The target was a GTP-binding protein from a Candidatus Lokiarchaeota archaeon.

Target sequence: MEVETAVKTKKVSFIGTSGVGKTTLIKMLTNNVIPTEHQPTIALDFQNINFKDLQISMWELGGQEQFQFMWDDFIKGSSLICVVSDSTEKNVLETKKIISKYNNKRNQMIAIANKQDNKNKTLSPKEIQKSLGIETIGMVAIEKSNRRILLNLLEEKMRSL

Starting nanobody, numbered sequentially along the chain: QVQLQESGGGLVQPGGSLRLSCAASGSTSRVDAYGWYRQPPGKQREWVATITNRGHAAYADSVKGRFAISRDNAKNTVYLQMNDLKPEDTAVYYCNATSIYGRSWGQGTQVTVSS

Here is the predicted structure of the unmutated complex.
């Protein structure tokens, strides 16, 4: 029986258009301070955390069209792809296009329906799931109480492979 | 476990050109992307350019059309060709490698654009 001492590293890629809350979501998950001053910076960002016996490598991919050619390269090797929507009807339609282009049988993909606290302008997670055709979880990324719930979900999804 | 060493910085006049090199060693087969960042005097480090394993390149708006990132896989070296340099490009330039294990950074090379 082999010794089981190595930390397993699992990659999660976060995709979605600009403004849906990807950066905030990742900073919530990594328990980092969310800066109020933002620099125009990043086509790609990276954060690591340890959760249980996993090292979770979180990749934020830039949402602008000019970065889409890089998405195929960066999602390679992901245990999980999280597609983030701001839950508006317009953005859900854009998210459906992203899913149709990047969803494949080799990668597990879920949707995160962010900004659910804005009930006047957002579809419910169930409505979004019906439209997108993939598992969809509602989220309010600015609320730190969601951190452990989402971490447990990510860990569960990455272990099911 | 990727080690990065930048070179090619220096003093250059406005409108001039420089080519930065970033020699990579160690576990380079696991790198998904290389990039260049810069830190201007008194400012935060900012993104400049990224290149993927398949050769896709992306650039910050401030350098588009003037800078070109490239790589030579046989030499494990990443380049930043900087043309039409401006005083605003003065910074320490850092090479970066990104993999599932983290980011690796070089020590930086100074670029100064001054008359």
């Amino acid at each position: 029986m082999e010794v089981e001492t190595a930390v397993k590293t699992k990659k999660v890629s976060f995709i979605g258009t600009s403004g849906v809350g990807k950066t905030t979501l990742i900073k919530m998950l990594t328990n980092n301070v969310i800066p109020t001053e933002h620099q125009p910076t990043i086509a790609l960002d990276f954060q690591n955390i340890n959760f249980k016996d996993l090292q979770i490598s979180m990749w934020e991919l830039g949402g602008q069209e000019q970065f889409q050619f890089m998405w195929d390269d960066f999602i390679k090797g992901s245990s999980l792809i999280c597609v983030v929507s701001d839950s508006t009807e317009k953005n859900v339609l854009e998210t459906k296009k992203i899913i149709s282009k990047y969803n494949n049988k080799r990668n597990q993909m879920i949707a995160i329906a962010n900004k659910q606290d804005n009930k006047n302008k957002t579809l419910s997670p169930k409505e979004i799931q019906k439209s997108l055709g993939i598992e969809t979880i509602g989220m309010v990324a600015i609320e730190k109480s969601n951190r452990r719930i989402l971490l447990n979900l990510l860990e569960e999804k990455m272990r099911s492979l | 476990q990727v080690q990065l060493q930048e070179s090619g910085g220096g003093l250059v006049q406005p409108g001039g050109s420089l080519r930065l090199s970033c020699a990579a060693s160690g576990s380079t087969s696991r790198v998904d992307a290389y990039g260049w960042y810069r830190q201007p005097p008194g400012k935060q480090r900012e993104w400049v350019a990224t290149i993927t394993n398949r050769g896709h390149a992306a650039y910050a708006d401030s350098v588009k059309g003037r800078f070109a990132i490239s790589r030579d896989n046989a030499k494990n070296t990443v380049y930043l060709q900087m043309n039409d340099l401006k005083p605003e490009d003065t910074a320490v330039y850092y090479c970066n490698a990104t993999s599932i294990y983290g980011r690796s950074w070089g020590q930086g090379t100074q670029v100064t654009v001054s008359s």

All structures and effects on binding described here were computational predictions, and none was measured.

## Design 1: T98K

The first mutation was T98K in the binder's CDR3, where threonine rested against the target's strand residues F46 and W59. Binding was predicted to stay about the same, so the starting nanobody remained the running best. Lysine traded the aromatic contacts for a hydrogen bond to the backbone of target L44. Binder I100 and R103 each lost a hydrogen bond to the target, which may have offset that gain.

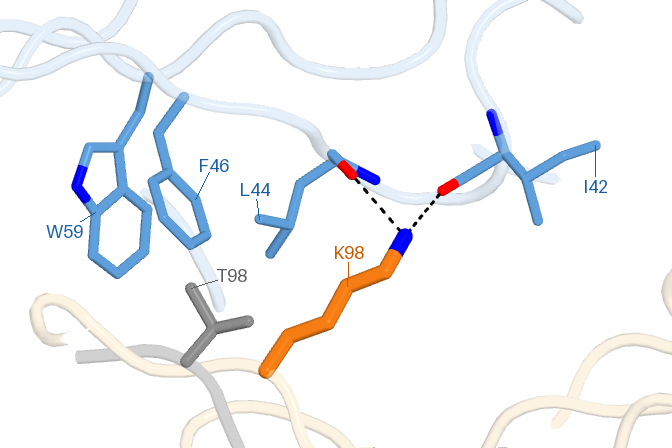
T98K near target I42, L44, F46 and W59, with the old side chain gray, the new one orange and target residues blue. The close-ups each come from a single predicted structure, whose polar contacts are dashed; the description keeps to bonds found in a majority of the models.

## Design 2: T28V and T52S

Binder T28, in CDR1, had no lasting target contact, while T52, in CDR2, hydrogen-bonded to D73 and touched F74 on a target helix. Together, T28V and T52S were predicted to improve binding, and both were carried forward. Valine made no steady contact either, and serine kept threonine's interactions with one methyl group fewer. The contacts did not explain the gain or show which mutation supplied it.

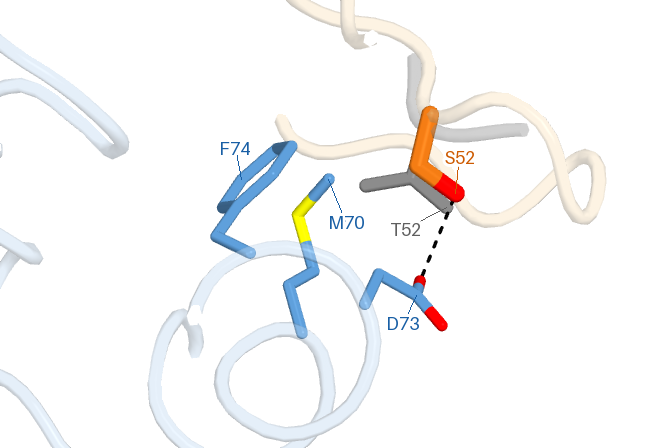
T52S beside target M70, D73 and F74.

## Design 3: A58L

A58L replaced a CDR2 alanine that lay against F67 of the target helix. The prediction was impaired binding relative to the running best, and the mutation was dropped. The binder could not be placed with confidence. Leucine usually suits an aromatic neighbor, but may have needed more room than this spot offered.

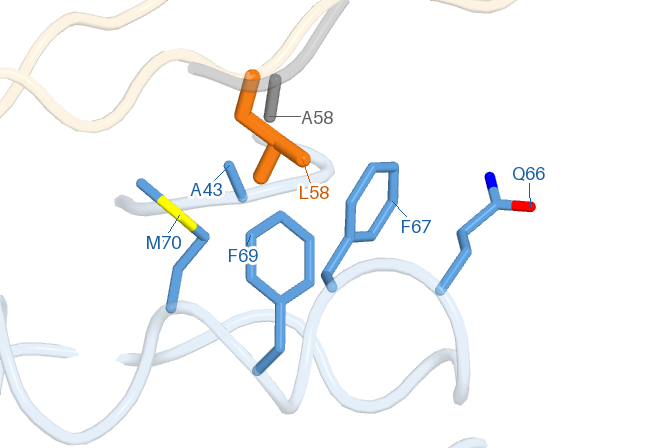
A58L among target A43, Q66, F67, F69 and M70.

## Design 4: D32T and I100L

This design combined D32T and I100L. Binder D32, in CDR1, touched target W59; I100, in CDR3, touched target T9 and K11 and made a backbone hydrogen bond to target S57. The pair was predicted to impair binding severely and was discarded. No reliable pose emerged, so the cost could have come from losing the charge, shifting the side chain's branch point, or both.

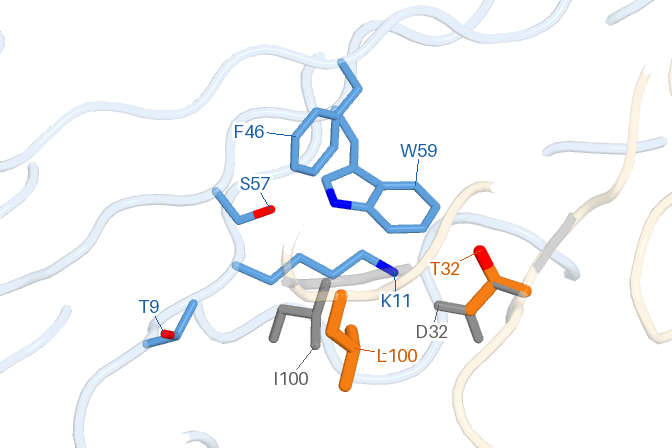
D32T and I100L laid onto the earlier pose, with target T9, K11, F46, S57 and W59.

## Design 5: S52N

S52N exchanged the binder hydroxyl that hydrogen-bonded to target D73, next to F74, for an amide. Predicted binding was greatly impaired, and serine stayed. The binder's position became uncertain. Asparagine can also donate a hydrogen bond, but its larger group probably fitted poorly so close to the helix.

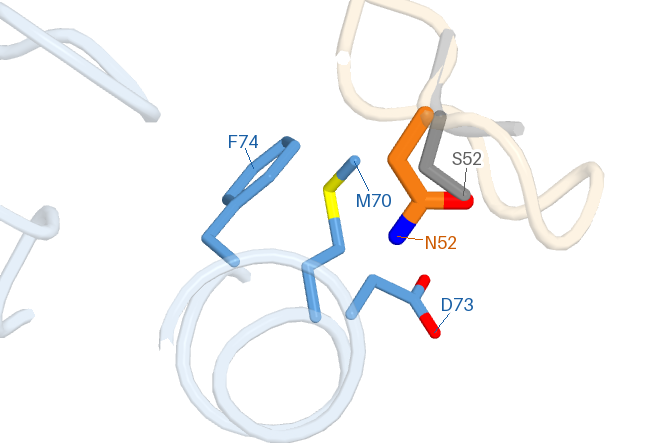
S52N laid onto the earlier pose, with target M70, D73 and F74.

## Design 6: A58F

A58F put an aromatic ring where the binder's alanine met target F67. It was predicted to impair binding and was not kept. The ring lay against target F69, M70 and D73 instead, and neighboring contacts rearranged: binder W47 reached target M70, but binder K64 lost its hydrogen bond to target Q66. The bulk seemed to force a less favorable seating.

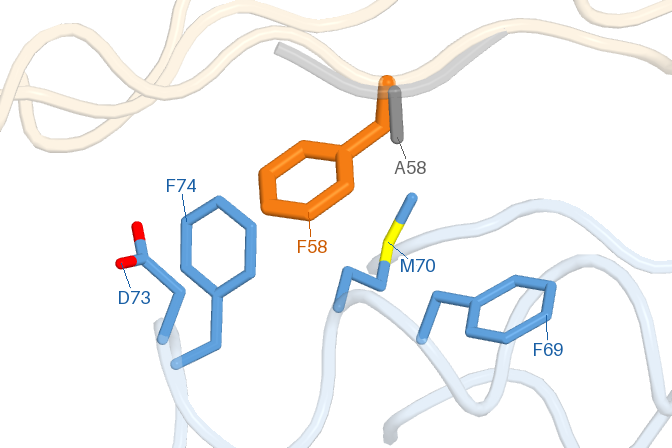
A58F with target F69, M70, D73 and F74, the old binder laid onto the new pose.

## Design 7: R30S and T98A

Next came R30S, at a CDR1 position with no persistent target contact, and T98A, where threonine touched target F46 and W59. The combination was predicted to impair binding, leaving the running best unchanged. Alanine reached F46 but not W59, and binder Y101 gained a backbone hydrogen bond to target N48. Thinner packing was a plausible cause, though R30S could have contributed.

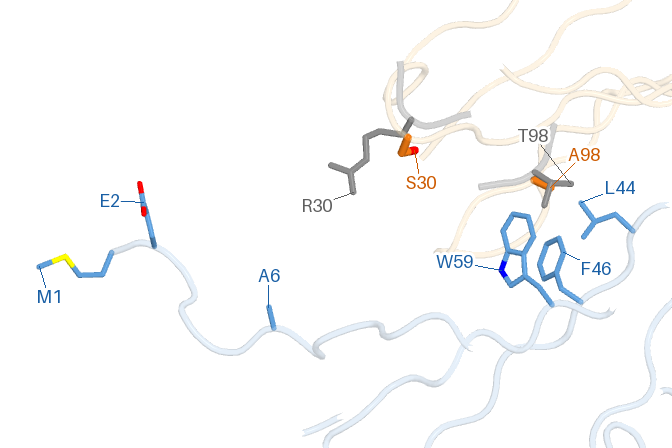
T98A and R30S with target residues including L44, F46 and W59.

## Design 8: A58V and I100V

A58V enlarged the binder residue facing target F67, while I100V shortened the one against target T9 and K11. Binding was predicted to be impaired, and neither was retained. Both valines kept the old contacts, with V58 adding target F69 and M70 and V100 adding target W59. Touching more residues evidently did not ensure a better fit.

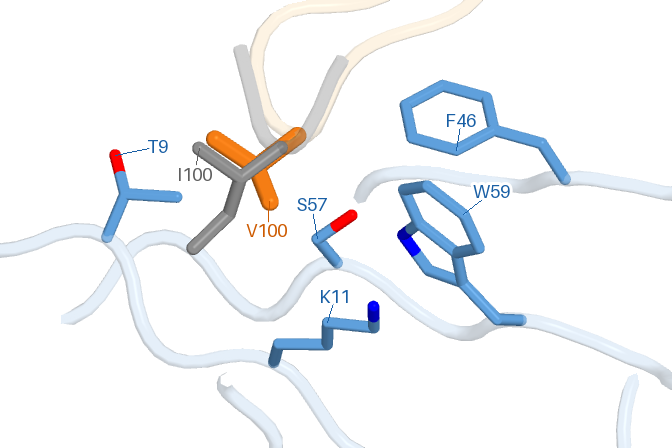
I100V with target T9, K11, F46, S57 and W59.

## Design 9: I100L and G102N

Two CDR3 mutations were paired: I100L, at the contact with target T9, K11 and S57, and G102N, at a glycine that grazed target F46. They were predicted to impair binding and were set aside. The modelled pose was unreliable. Glycine permits backbone shapes that other residues resist, so the loop may have been strained, but leucine was equally suspect.

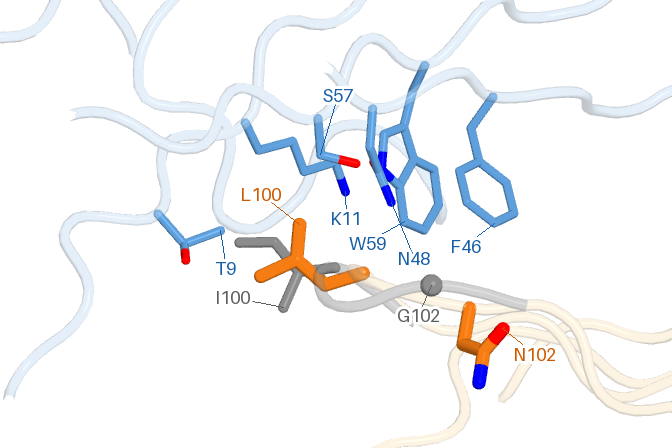
I100L and G102N with target T9, K11, F46, N48, S57 and W59.

## Design 10: A57M and G102L

Binder A57, in CDR2, only brushed target F69 and M70, as G102 did F46. A57M with G102L was predicted to impair binding sharply, so the running best stood. No dependable placement was found. Although larger hydrophobic groups can fill gaps, one or both may have crowded the interface or distorted a loop.

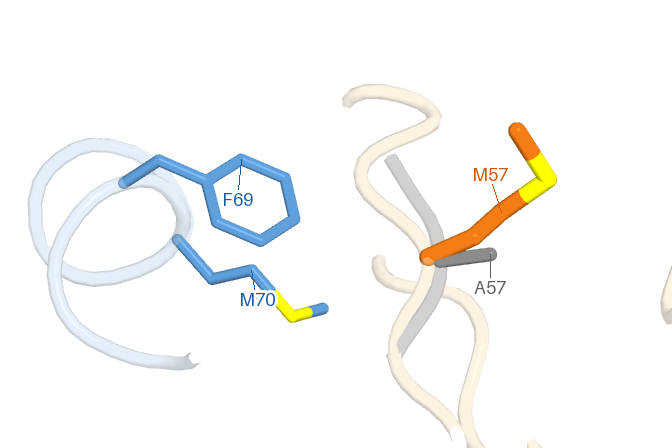
A57M laid onto the earlier pose, with target F69 and M70.

## Design 11: S52T and T98A

S52T restored the original residue facing target D73 and F74, and T98A trimmed the one facing F46 and W59. The pair was predicted to impair binding and was rejected. Threonine kept serine's contacts, while alanine again lost W59. Two designs containing T98A had now fallen behind, suggesting a cost without isolating it.

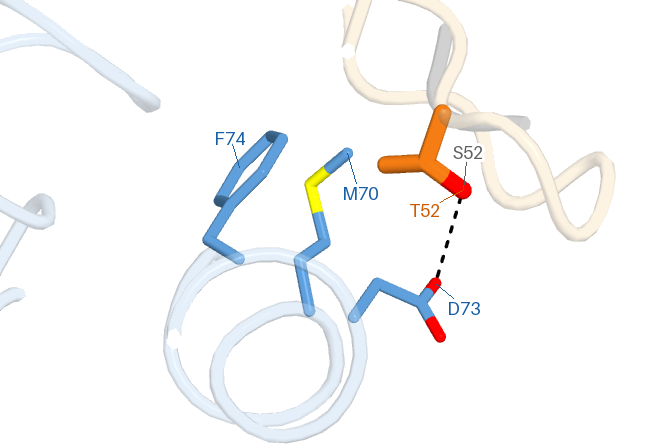
S52T beside target M70, D73 and F74.

## Design 12: S99Y

S99Y changed a CDR3 serine in only marginal contact with target F46 and W59. This single mutation was predicted to impair binding substantially and was dropped. The complex had no trustworthy pose. Tyrosine might stack with such aromatic neighbors, but its ring was probably too large for this part of the loop.

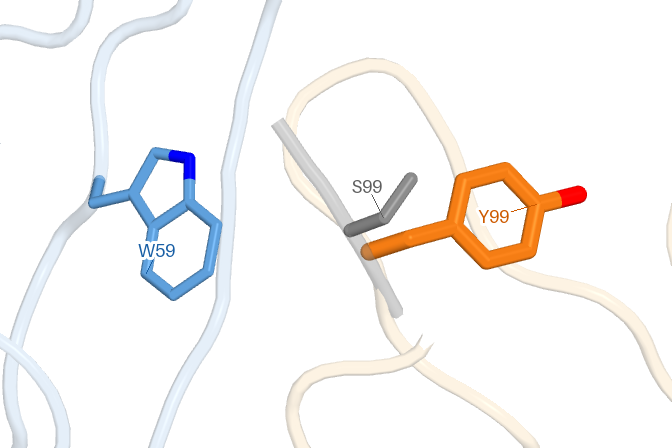
S99Y near target W59.

## Design 13: D32S and A33Y

D32S and A33Y altered adjacent CDR1 residues that touched target W59 and F74, respectively. A large impairment of binding was predicted, and neither was kept. The binder's placement was uncertain. Tyrosine could have collided with F74, although the loss of aspartate might also have mattered.

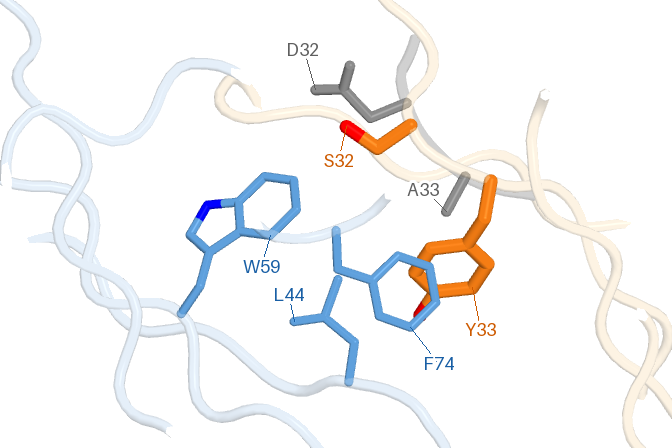
A33Y and D32S with target L44, W59 and F74.

## Design 14: S52Q

S52Q lengthened the binder's hydrogen-bond partner for target D73, beside F74. It was predicted to impair binding heavily, so serine remained. As with asparagine, the pose could not be resolved. Both serine and threonine had formed the bond, suggesting that this site needed a short hydroxyl side chain.

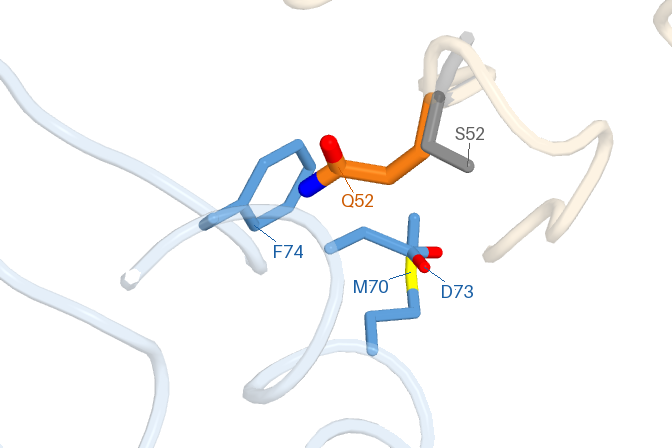
S52Q laid onto the earlier pose, with target M70, D73 and F74.

## Design 15: Y101P

Y101P replaced the CDR3 tyrosine that leaned on target T9. With binding predicted to be impaired, the running best was unchanged. No convincing pose was obtained. Proline removes both the aromatic ring and the backbone NH, and its rigidity may have bent the loop away from the target's strands.

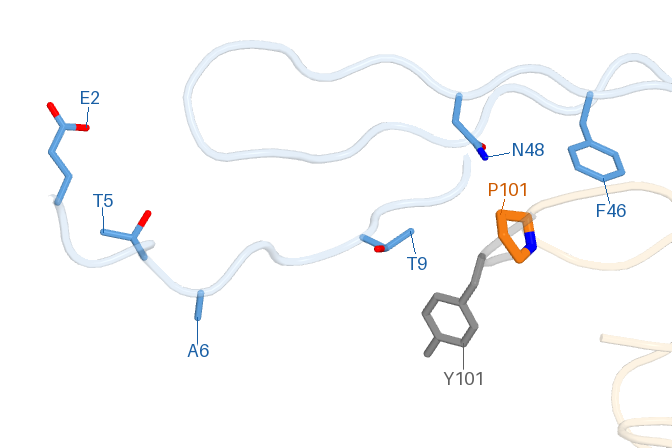
Y101P with target residues including T9, F46 and N48.

## Design 16: A58V

A58V was tested alone at the binder's contact with target F67. It was predicted to impair binding, and alanine stayed. Valine touched target A43, F69 and M70 but lost F67, and the hydrogen bond from binder K64 to target Q66 disappeared. Like leucine and phenylalanine, it appeared too bulky to let the helix sit well.

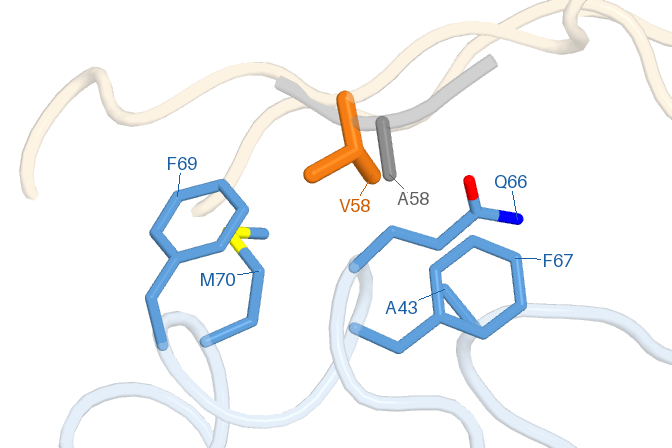
A58V among target A43, Q66, F67, F69 and M70.

## Design 17: S99T

S99T added a methyl group to the CDR3 serine that skimmed target F46 and W59. It was predicted to improve binding greatly and became part of the running best. Threonine's contacts were just as light, so they did not explain the gain. Its branched side chain may have steadied the loop while remaining small enough to fit, unlike tyrosine.

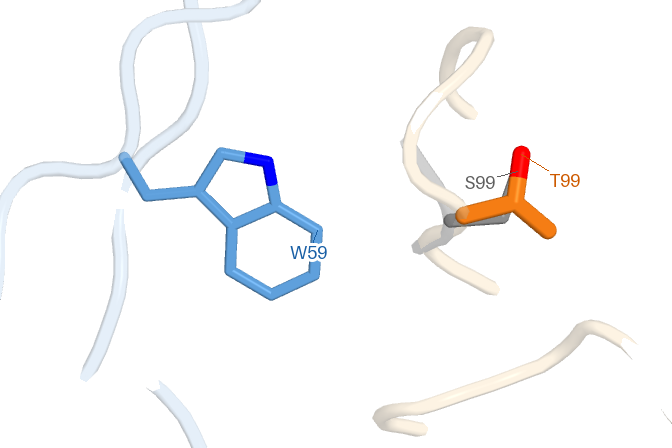
S99T near target W59.

## Design 18: Y101W

Y101W enlarged the binder's aromatic ring at target T9. Against the updated running best, it was predicted to impair binding and was not adopted. Tryptophan kept the T9 contact and added a backbone hydrogen bond to target N48, leaving no evident reason for the decline.

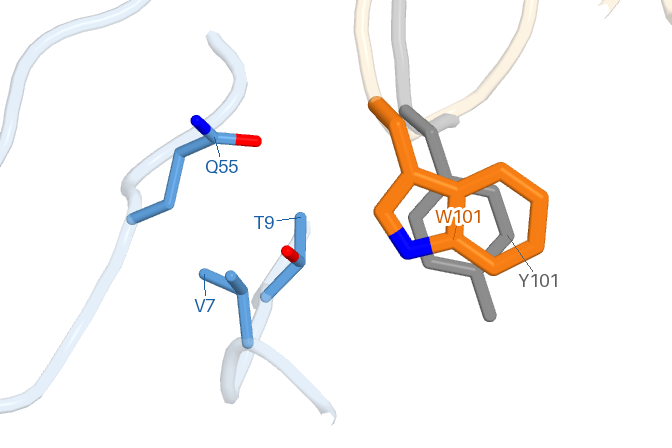
Y101W with target V7, T9 and Q55.

## What the predictions favored

Design 17 was the best overall, carrying T28V, T52S and S99T. It was predicted to bind far better than the starting nanobody, with moderate confidence in the modelled interface.

Final sequence: QVQLQESGGGLVQPGGSLRLSCAASGSVSRVDAYGWYRQPPGKQREWVATISNRGHAAYADSVKGRFAISRDNAKNTVYLQMNDLKPEDTAVYYCNATTIYGRSWGQGTQVTVSS

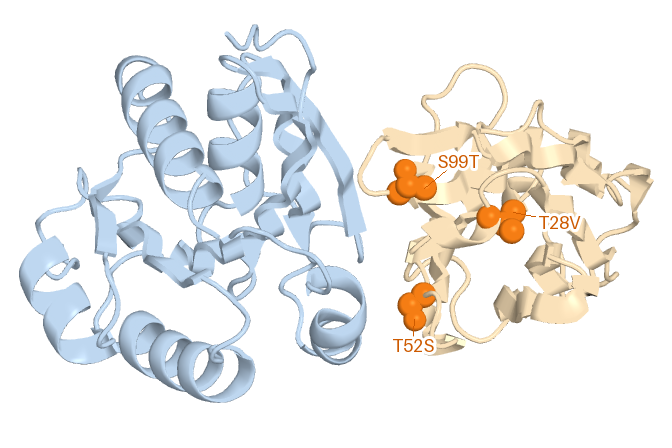
The final complex, with the target pale blue, the binder pale orange and side chains that differ from the start as orange spheres.

Along the target helix, the predictions favored a short hydroxyl at binder position 52, joined by R54's salt bridge and H56's hydrogen bond around target D73. Binder A33 and A58 offered small surfaces to target F74 and F67. In the binder's framework, W47 covered target I42, A43 and F67, and K64 hydrogen-bonded to target Q66.

On the target's strands, binder D32 met W59, T98 met F46 and W59, I100 and Y101 met T9, and R103 formed a salt bridge with D45. The predictions favored threonine at binder position 99, the only gain traced to a single mutation, and tyrosine over proline or tryptophan at 101. Lysine was tolerated at 98.

They disfavored amides at binder position 52, every larger residue tried at 58, and tyrosine at 99. Changes at 32, 33, 57, 100 and 102 also fared poorly, though only in pairs. Overall, the predictions for this target favored compact side chains and subtle changes over added bulk.